# Editing a nanobody against ribosomal protein uL18

The target is bacterial uL18, a protein of the large ribosomal subunit.

Target sequence: MRRHKRVRAKVAGTKARPRISVFKSNRNLLVQFIDDQTGKTILSIKGSVSKSNKAKGTKTEKASSIAKALSEKAKEMGIKEAVLDRGGSKYHGRIKALVEGLRAGGLKI

The site is an exposed beta sheet, its edge strand and an adjoining helix. The binder is a nanobody that approaches with all three CDR loops.

Starting nanobody: EVQLVESGGGLVQPGRSLTLSCAASGFIFGDSVYGWYRQAPGKQRELVAAIFEDETKYADSVKGRFTISRDNAKNSIYLQMNSLRPEDTALYYCAIEILLDGEVTISPDGMYWGQGTQVTVSS

All interfaces here are modelled, and their effects on binding are computed rather than measured. Numbering is sequential along each chain and follows no antibody scheme. Each round edits the reference, the best design up to that point, and is compared with it.

## CDR3 along the edge strand

Round 1 combines D101L and V104L, and computed binding goes down. In the reference, binder D101 forms a salt bridge with target K46 and hydrogen bonds with S48, while binder V104 nestles among target L43, I45, A69, L70 and K73. The variant cannot be placed reliably, so neither leucine can be singled out, and both are dropped.

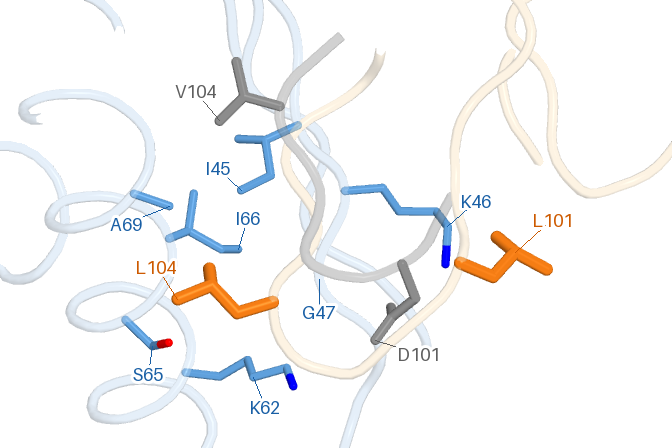
V104L and D101L are laid onto the earlier pose near target I45, K46 and A69, with old side chains gray, new ones orange and target residues blue. Here and below, any dashes link polar atoms that lie close in one sampled model; a bond that most other predictions lack is treated as absent in the text.

Round 2 makes D101A alone, which is predicted to be deleterious and is discarded. The new pose is uncertain, but alanine can supply neither the charge that pairs with target K46 nor a side-chain hydrogen bond to S48. This suggests that the carboxylate matters.

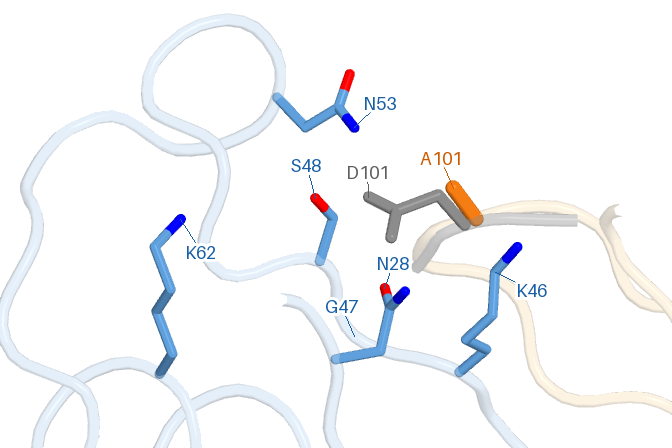
D101A is shown with target K46, G47, S48 and K62.

In round 3, E97R with D101E is predicted to be neutral, leaving the reference unchanged. Binder E101 retains the aspartate's contacts and adds a salt bridge to target K62, while binder D60 pairs with target K10. Binder R97 rests against target T41, giving up the glutamate's hydrogen bonds to Q32 and S44. Gains and losses may cancel.

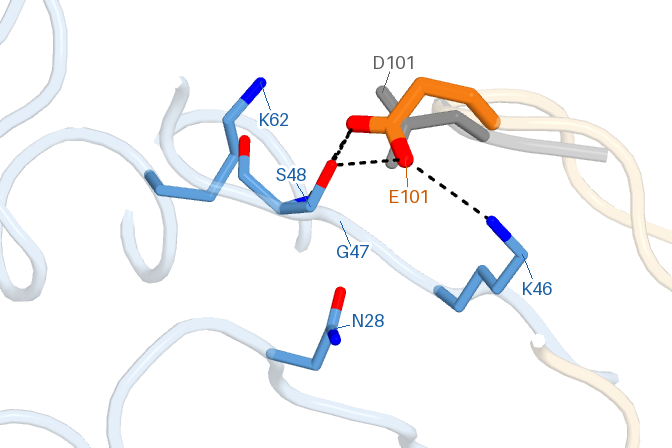
D101E appears beside target K46, S48 and K62.

## The sheet face and its polar rim

Round 4 introduces E53H and L99W, a pair predicted to destabilize the complex. In the reference, E53 of CDR2 hydrogen bonds to target S25 and N28, and L99 of CDR3 lies against target L30 and K46. No dependable pose shows whether altered hydrogen bonding or added bulk is responsible. Neither edit is kept.

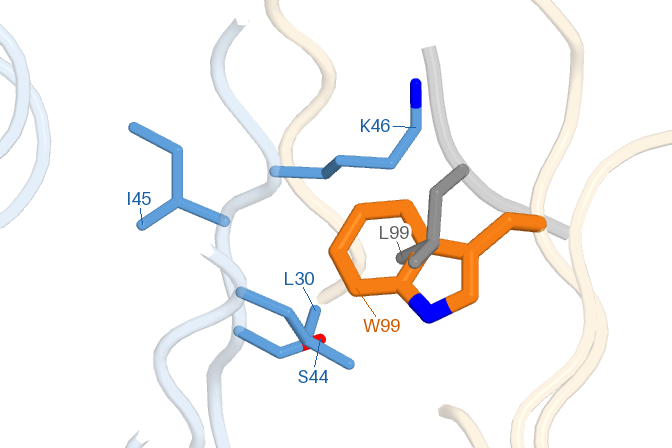
L99W is shown with target L30, S44, I45 and K46.

Round 5 pairs D31W with E53H; computed binding falls, and the reference stands. Tryptophan removes the CDR1 charge that pairs with target K46, though the variant's geometry is unresolved. E53H is shared with the previous round and could contribute to both losses, but neither round isolates it.

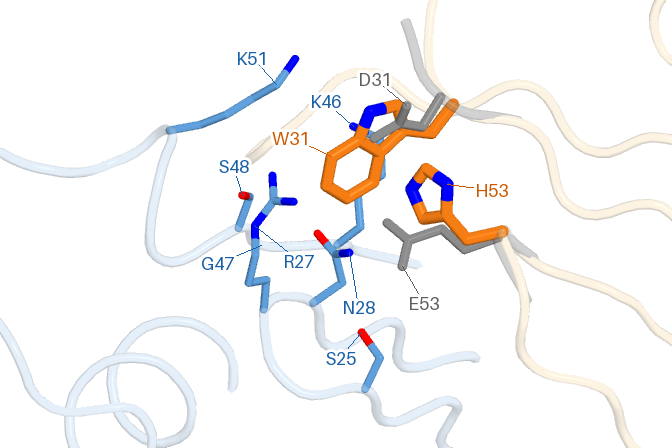
D31W and E53H appear near target S25, R27, N28 and K46.

Round 6 makes E53D, which is predicted to be advantageous and enters the reference. The shorter acid preserves the hydrogen bonds to target S25 and N28, and its packing moves from N28 to S25. Elsewhere, binder D101 gains a salt bridge to target K62, and binder L99 trades contact with target L30 for S44. Aspartate may hold the same polar partners with less flexibility.

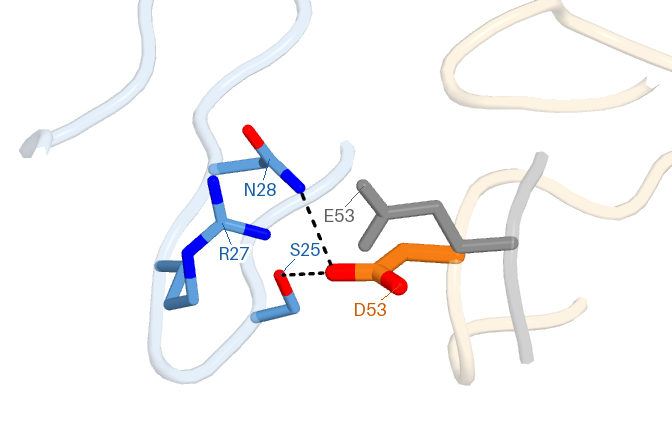
E53D is shown beside target S25, R27 and N28.

In round 7, F52R with E97R is predicted to be severely damaging and is rejected. Binder F52 ordinarily covers target F23, N28, L30 and K46, while binder E97 hydrogen bonds to target S44. The variant has no trustworthy pose. Since E97R is tolerated alongside D101E, the likelier cause is the exchange of an aromatic ring for a positive charge next to hydrophobic residues and a lysine.

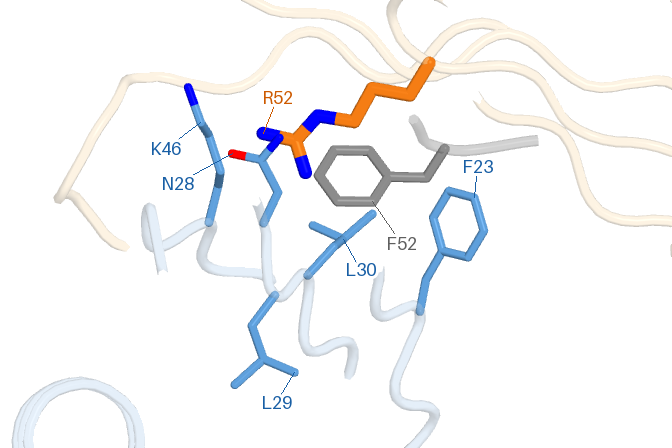
F52R appears with target F23, N28, L30 and K46.

Round 8 combines E55D and D101E, and computed binding goes up, so both are carried forward. In CDR2, D55 stays against target F23 and adds a hydrogen bond to the backbone of K24. Binder E101 keeps the salt bridges to target K46 and K62 and the hydrogen bonds to S48, against which it now also packs. Either edit could account for the gain.

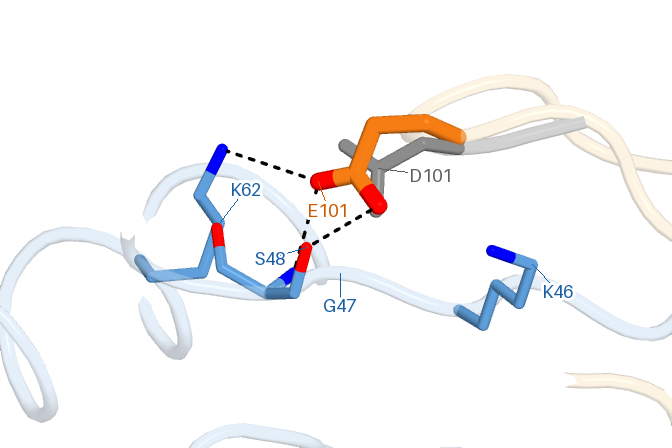
D101E is shown among target K46, G47, S48 and K62.

Round 9 brings V33F and S107P, which together are predicted to stabilize the complex and join the reference. In CDR1, valine reaches only target L30, whereas phenylalanine spans F23, L30 and Q32. In CDR3, proline leans on target T41 but loses serine's hydrogen bonds to the T41 and I42 backbone. Binder L99 also loses its packing against target S44. Broader coverage of the sheet plausibly outweighs these losses, although proline may help by stiffening the loop.

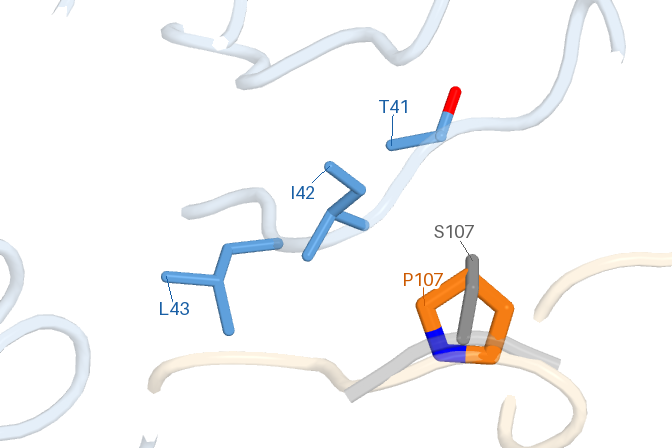
S107P appears next to target T41, I42 and L43.

## CDR3 and the groove between strand and helix

Round 10 makes L100P, which is predicted to be beneficial and is retained. Both leucine and proline only graze target K46, so direct contact does not explain the result. Neighbouring binder L99 gains a backbone hydrogen bond to that lysine, suggesting that proline favors a useful loop shape.

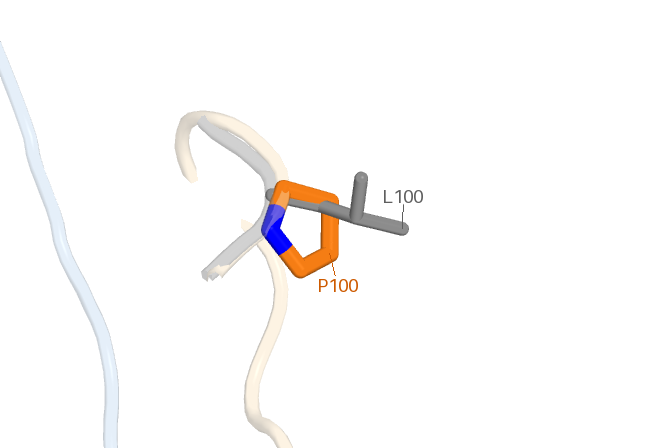
L100P is shown with no target residue near enough to draw.

In round 11, M111E leaves computed binding about the same and is not adopted. Methionine at this CDR3 position has no lasting contact with the target, and glutamate merely brushes target T41. The position seems too peripheral for the charge to matter.

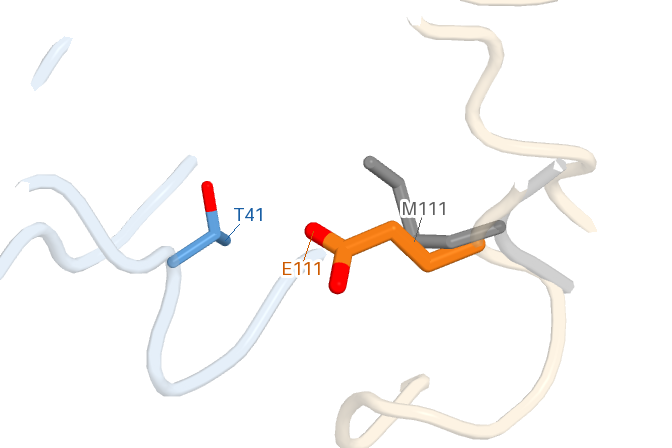
M111E appears with target T41.

Round 12 makes V104E, and computed binding drops sharply. Valine fills the groove formed by target L43 and I45 on the strand and A69, L70 and K73 on the helix. Glutamate abandons that packing and makes only a main-chain hydrogen bond with target K46. The nanobody shifts, and binder D31, F33 and D55 each lose packing. The cost of burying a charge in a largely nonpolar groove is a likely cause, and valine stays.

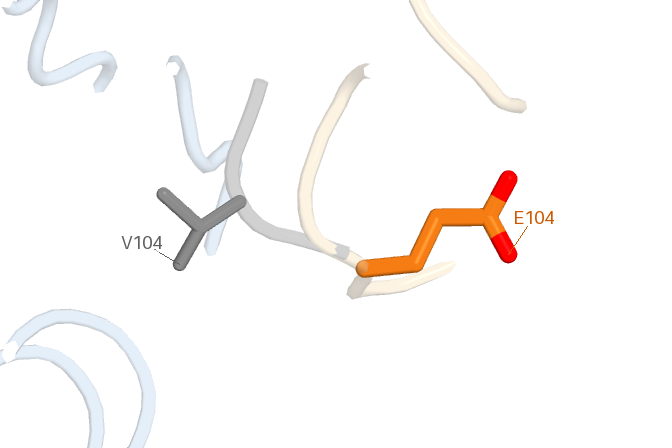
V104E is shown with the old binder laid onto the new pose and no target residue close enough to draw.

Round 13 joins E97R to T105L, a combination predicted to be deleterious and set aside. Binder R97 again exchanges a hydrogen bond to target S44 for contact with T41. Binder L105 preserves threonine's main-chain bond to target S44. The loss may reflect the missing polar contact or the removal of a beta-branched residue suited to an extended strand.

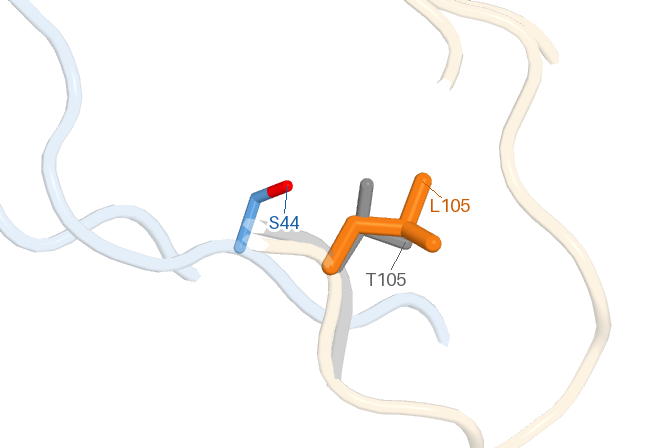
T105L appears opposite target S44.

## CDR1 on the sheet and CDR3 at its edge

In round 14, F33Y is predicted to be tolerated without a gain, so phenylalanine remains. Tyrosine covers the same target residues, F23, L30 and Q32. The ring appears to do the work, with the hydroxyl adding no hydrogen bond to the target.

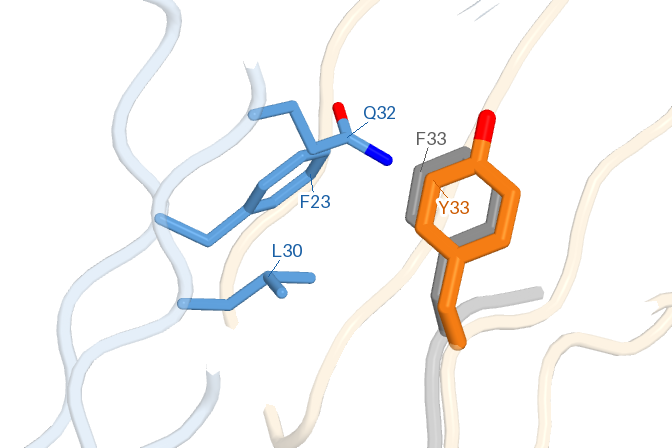
F33Y is shown against target F23, L30 and Q32.

Round 15 combines D31E and V104Y, which are predicted to destabilize the complex and are not kept. Binder E31 gains a salt bridge to target R27 and hydrogen bonds to S25 and N28, but binder D53 loses its own bonds to S25 and N28. Binder Y104 stays in the groove and bonds to the backbone of target A69, yet no longer contacts L70. Competition between the acids or a poorer fit of the large ring could offset the new contacts.

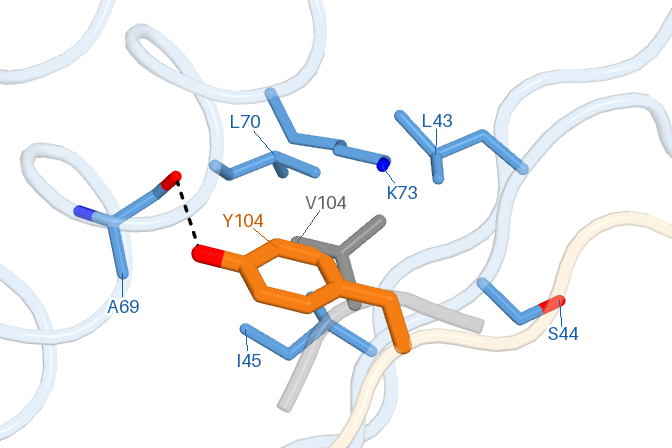
V104Y appears among target L43, I45, A69, L70 and K73.

Round 16 makes Y34F, which is predicted to be neutral, and the reference is unchanged. Unlike its CDR1 neighbour F33, this position has no persistent target contact with either ring, which probably explains why the hydroxyl is dispensable.

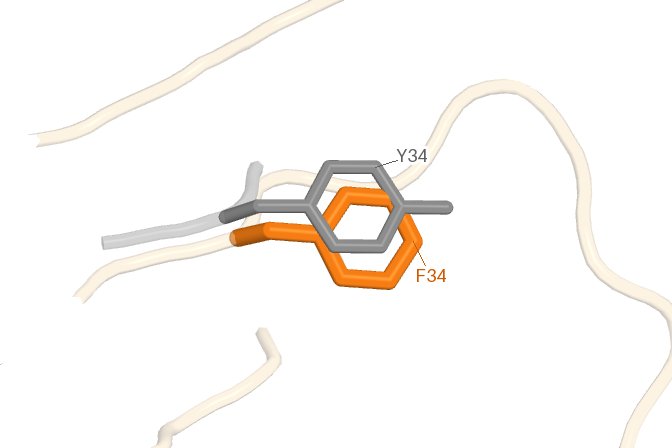
Y34F is shown without target residues, none being close enough to draw.

In round 17, F33N with I106G is predicted to be damaging and is discarded. Binder N33 retains contact with target L30 but loses F23 and Q32. Binder I106 packs against target L43 and K73, whereas glycine only skims I42 and L43. Both edits remove hydrophobic surface, and their effects cannot be separated.

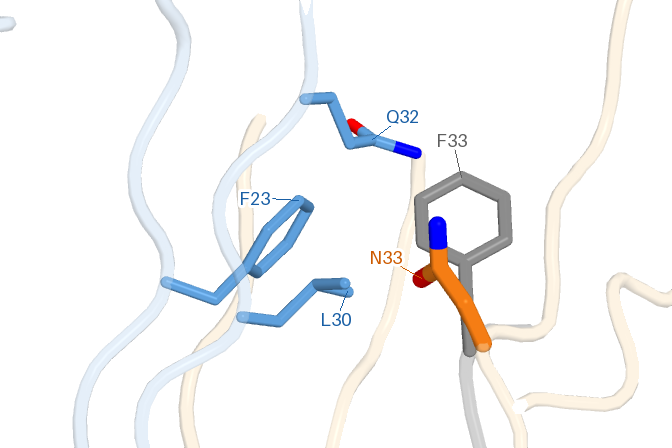
F33N appears with target F23, L30 and Q32.

Round 18 introduces V104Q and T105N; computed binding goes down steeply, and neither is kept. Binder Q104 makes only glancing contacts in place of valine's groove packing, and binder N105 lacks the main-chain bond to target S44. The pose shifts, costing binder D31, F33 and A50 contacts on the sheet. The resemblance to V104E suggests that the groove disfavors flexible polar side chains, though T105N may contribute.

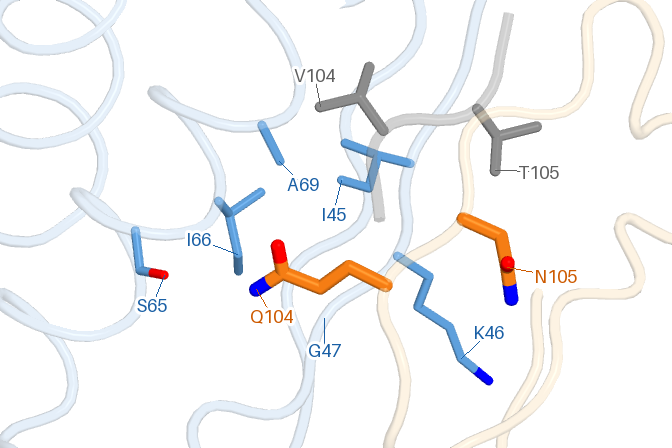
V104Q and T105N are shown near target I45, K46, I66 and A69, with the old binder laid onto the new pose.

## The interface as a whole

The best design is the reference from round 10, carrying V33F, E53D, E55D, L100P, D101E and S107P. Its predicted binding is far better than that of the starting nanobody, and its interface is modelled with moderate confidence.

Final nanobody: EVQLVESGGGLVQPGRSLTLSCAASGFIFGDSFYGWYRQAPGKQRELVAAIFDDDTKYADSVKGRFTISRDNAKNSIYLQMNSLRPEDTALYYCAIEILPEGEVTIPPDGMYWGQGTQVTVSS

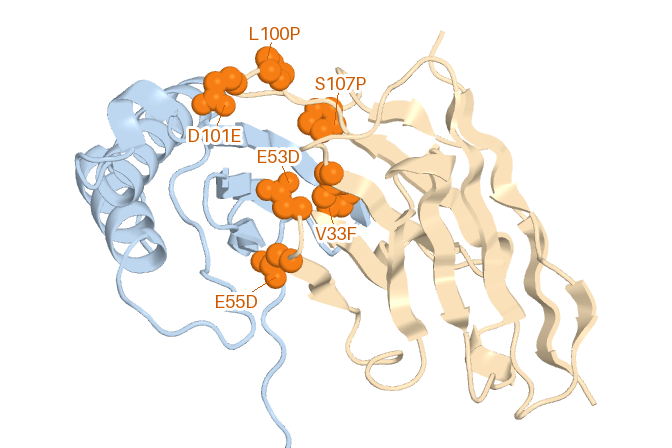
The final complex shows the target in pale blue and the binder in pale orange, with side chains that differ from the start as orange spheres.

The predictions favor hydrophobic anchors on both the sheet and the groove. Aromatic rings at binder positions 33 and 52 cover target F23 and L30, with phenylalanine or tyrosine serving at 33. Compact, nonpolar binder V104 occupies the groove, flanked by I106. Binder G102 and T105 pair through their backbones with target K46 and S44, and proline at binder position 100 may support this loop shape.

Around the anchors, the predictions favor acids of suitable length. Binder D31 meets target K46, binder D53 bonds to target S25 and N28, and binder D55 reaches the backbone of target K24. In CDR3, E97 bonds to target S44, and binder E101 engages target S48 and K62. The edits at binder positions 34 and 111 make little computed difference.

The clearest changes to avoid are placing an acid at binder position 104 and removing the one at 101. Paired edits also argue, less specifically, against glutamine or larger hydrophobic residues at 104, arginine at 52, histidine at 53, replacing T105, and stripping hydrophobic surface from 33 and 106.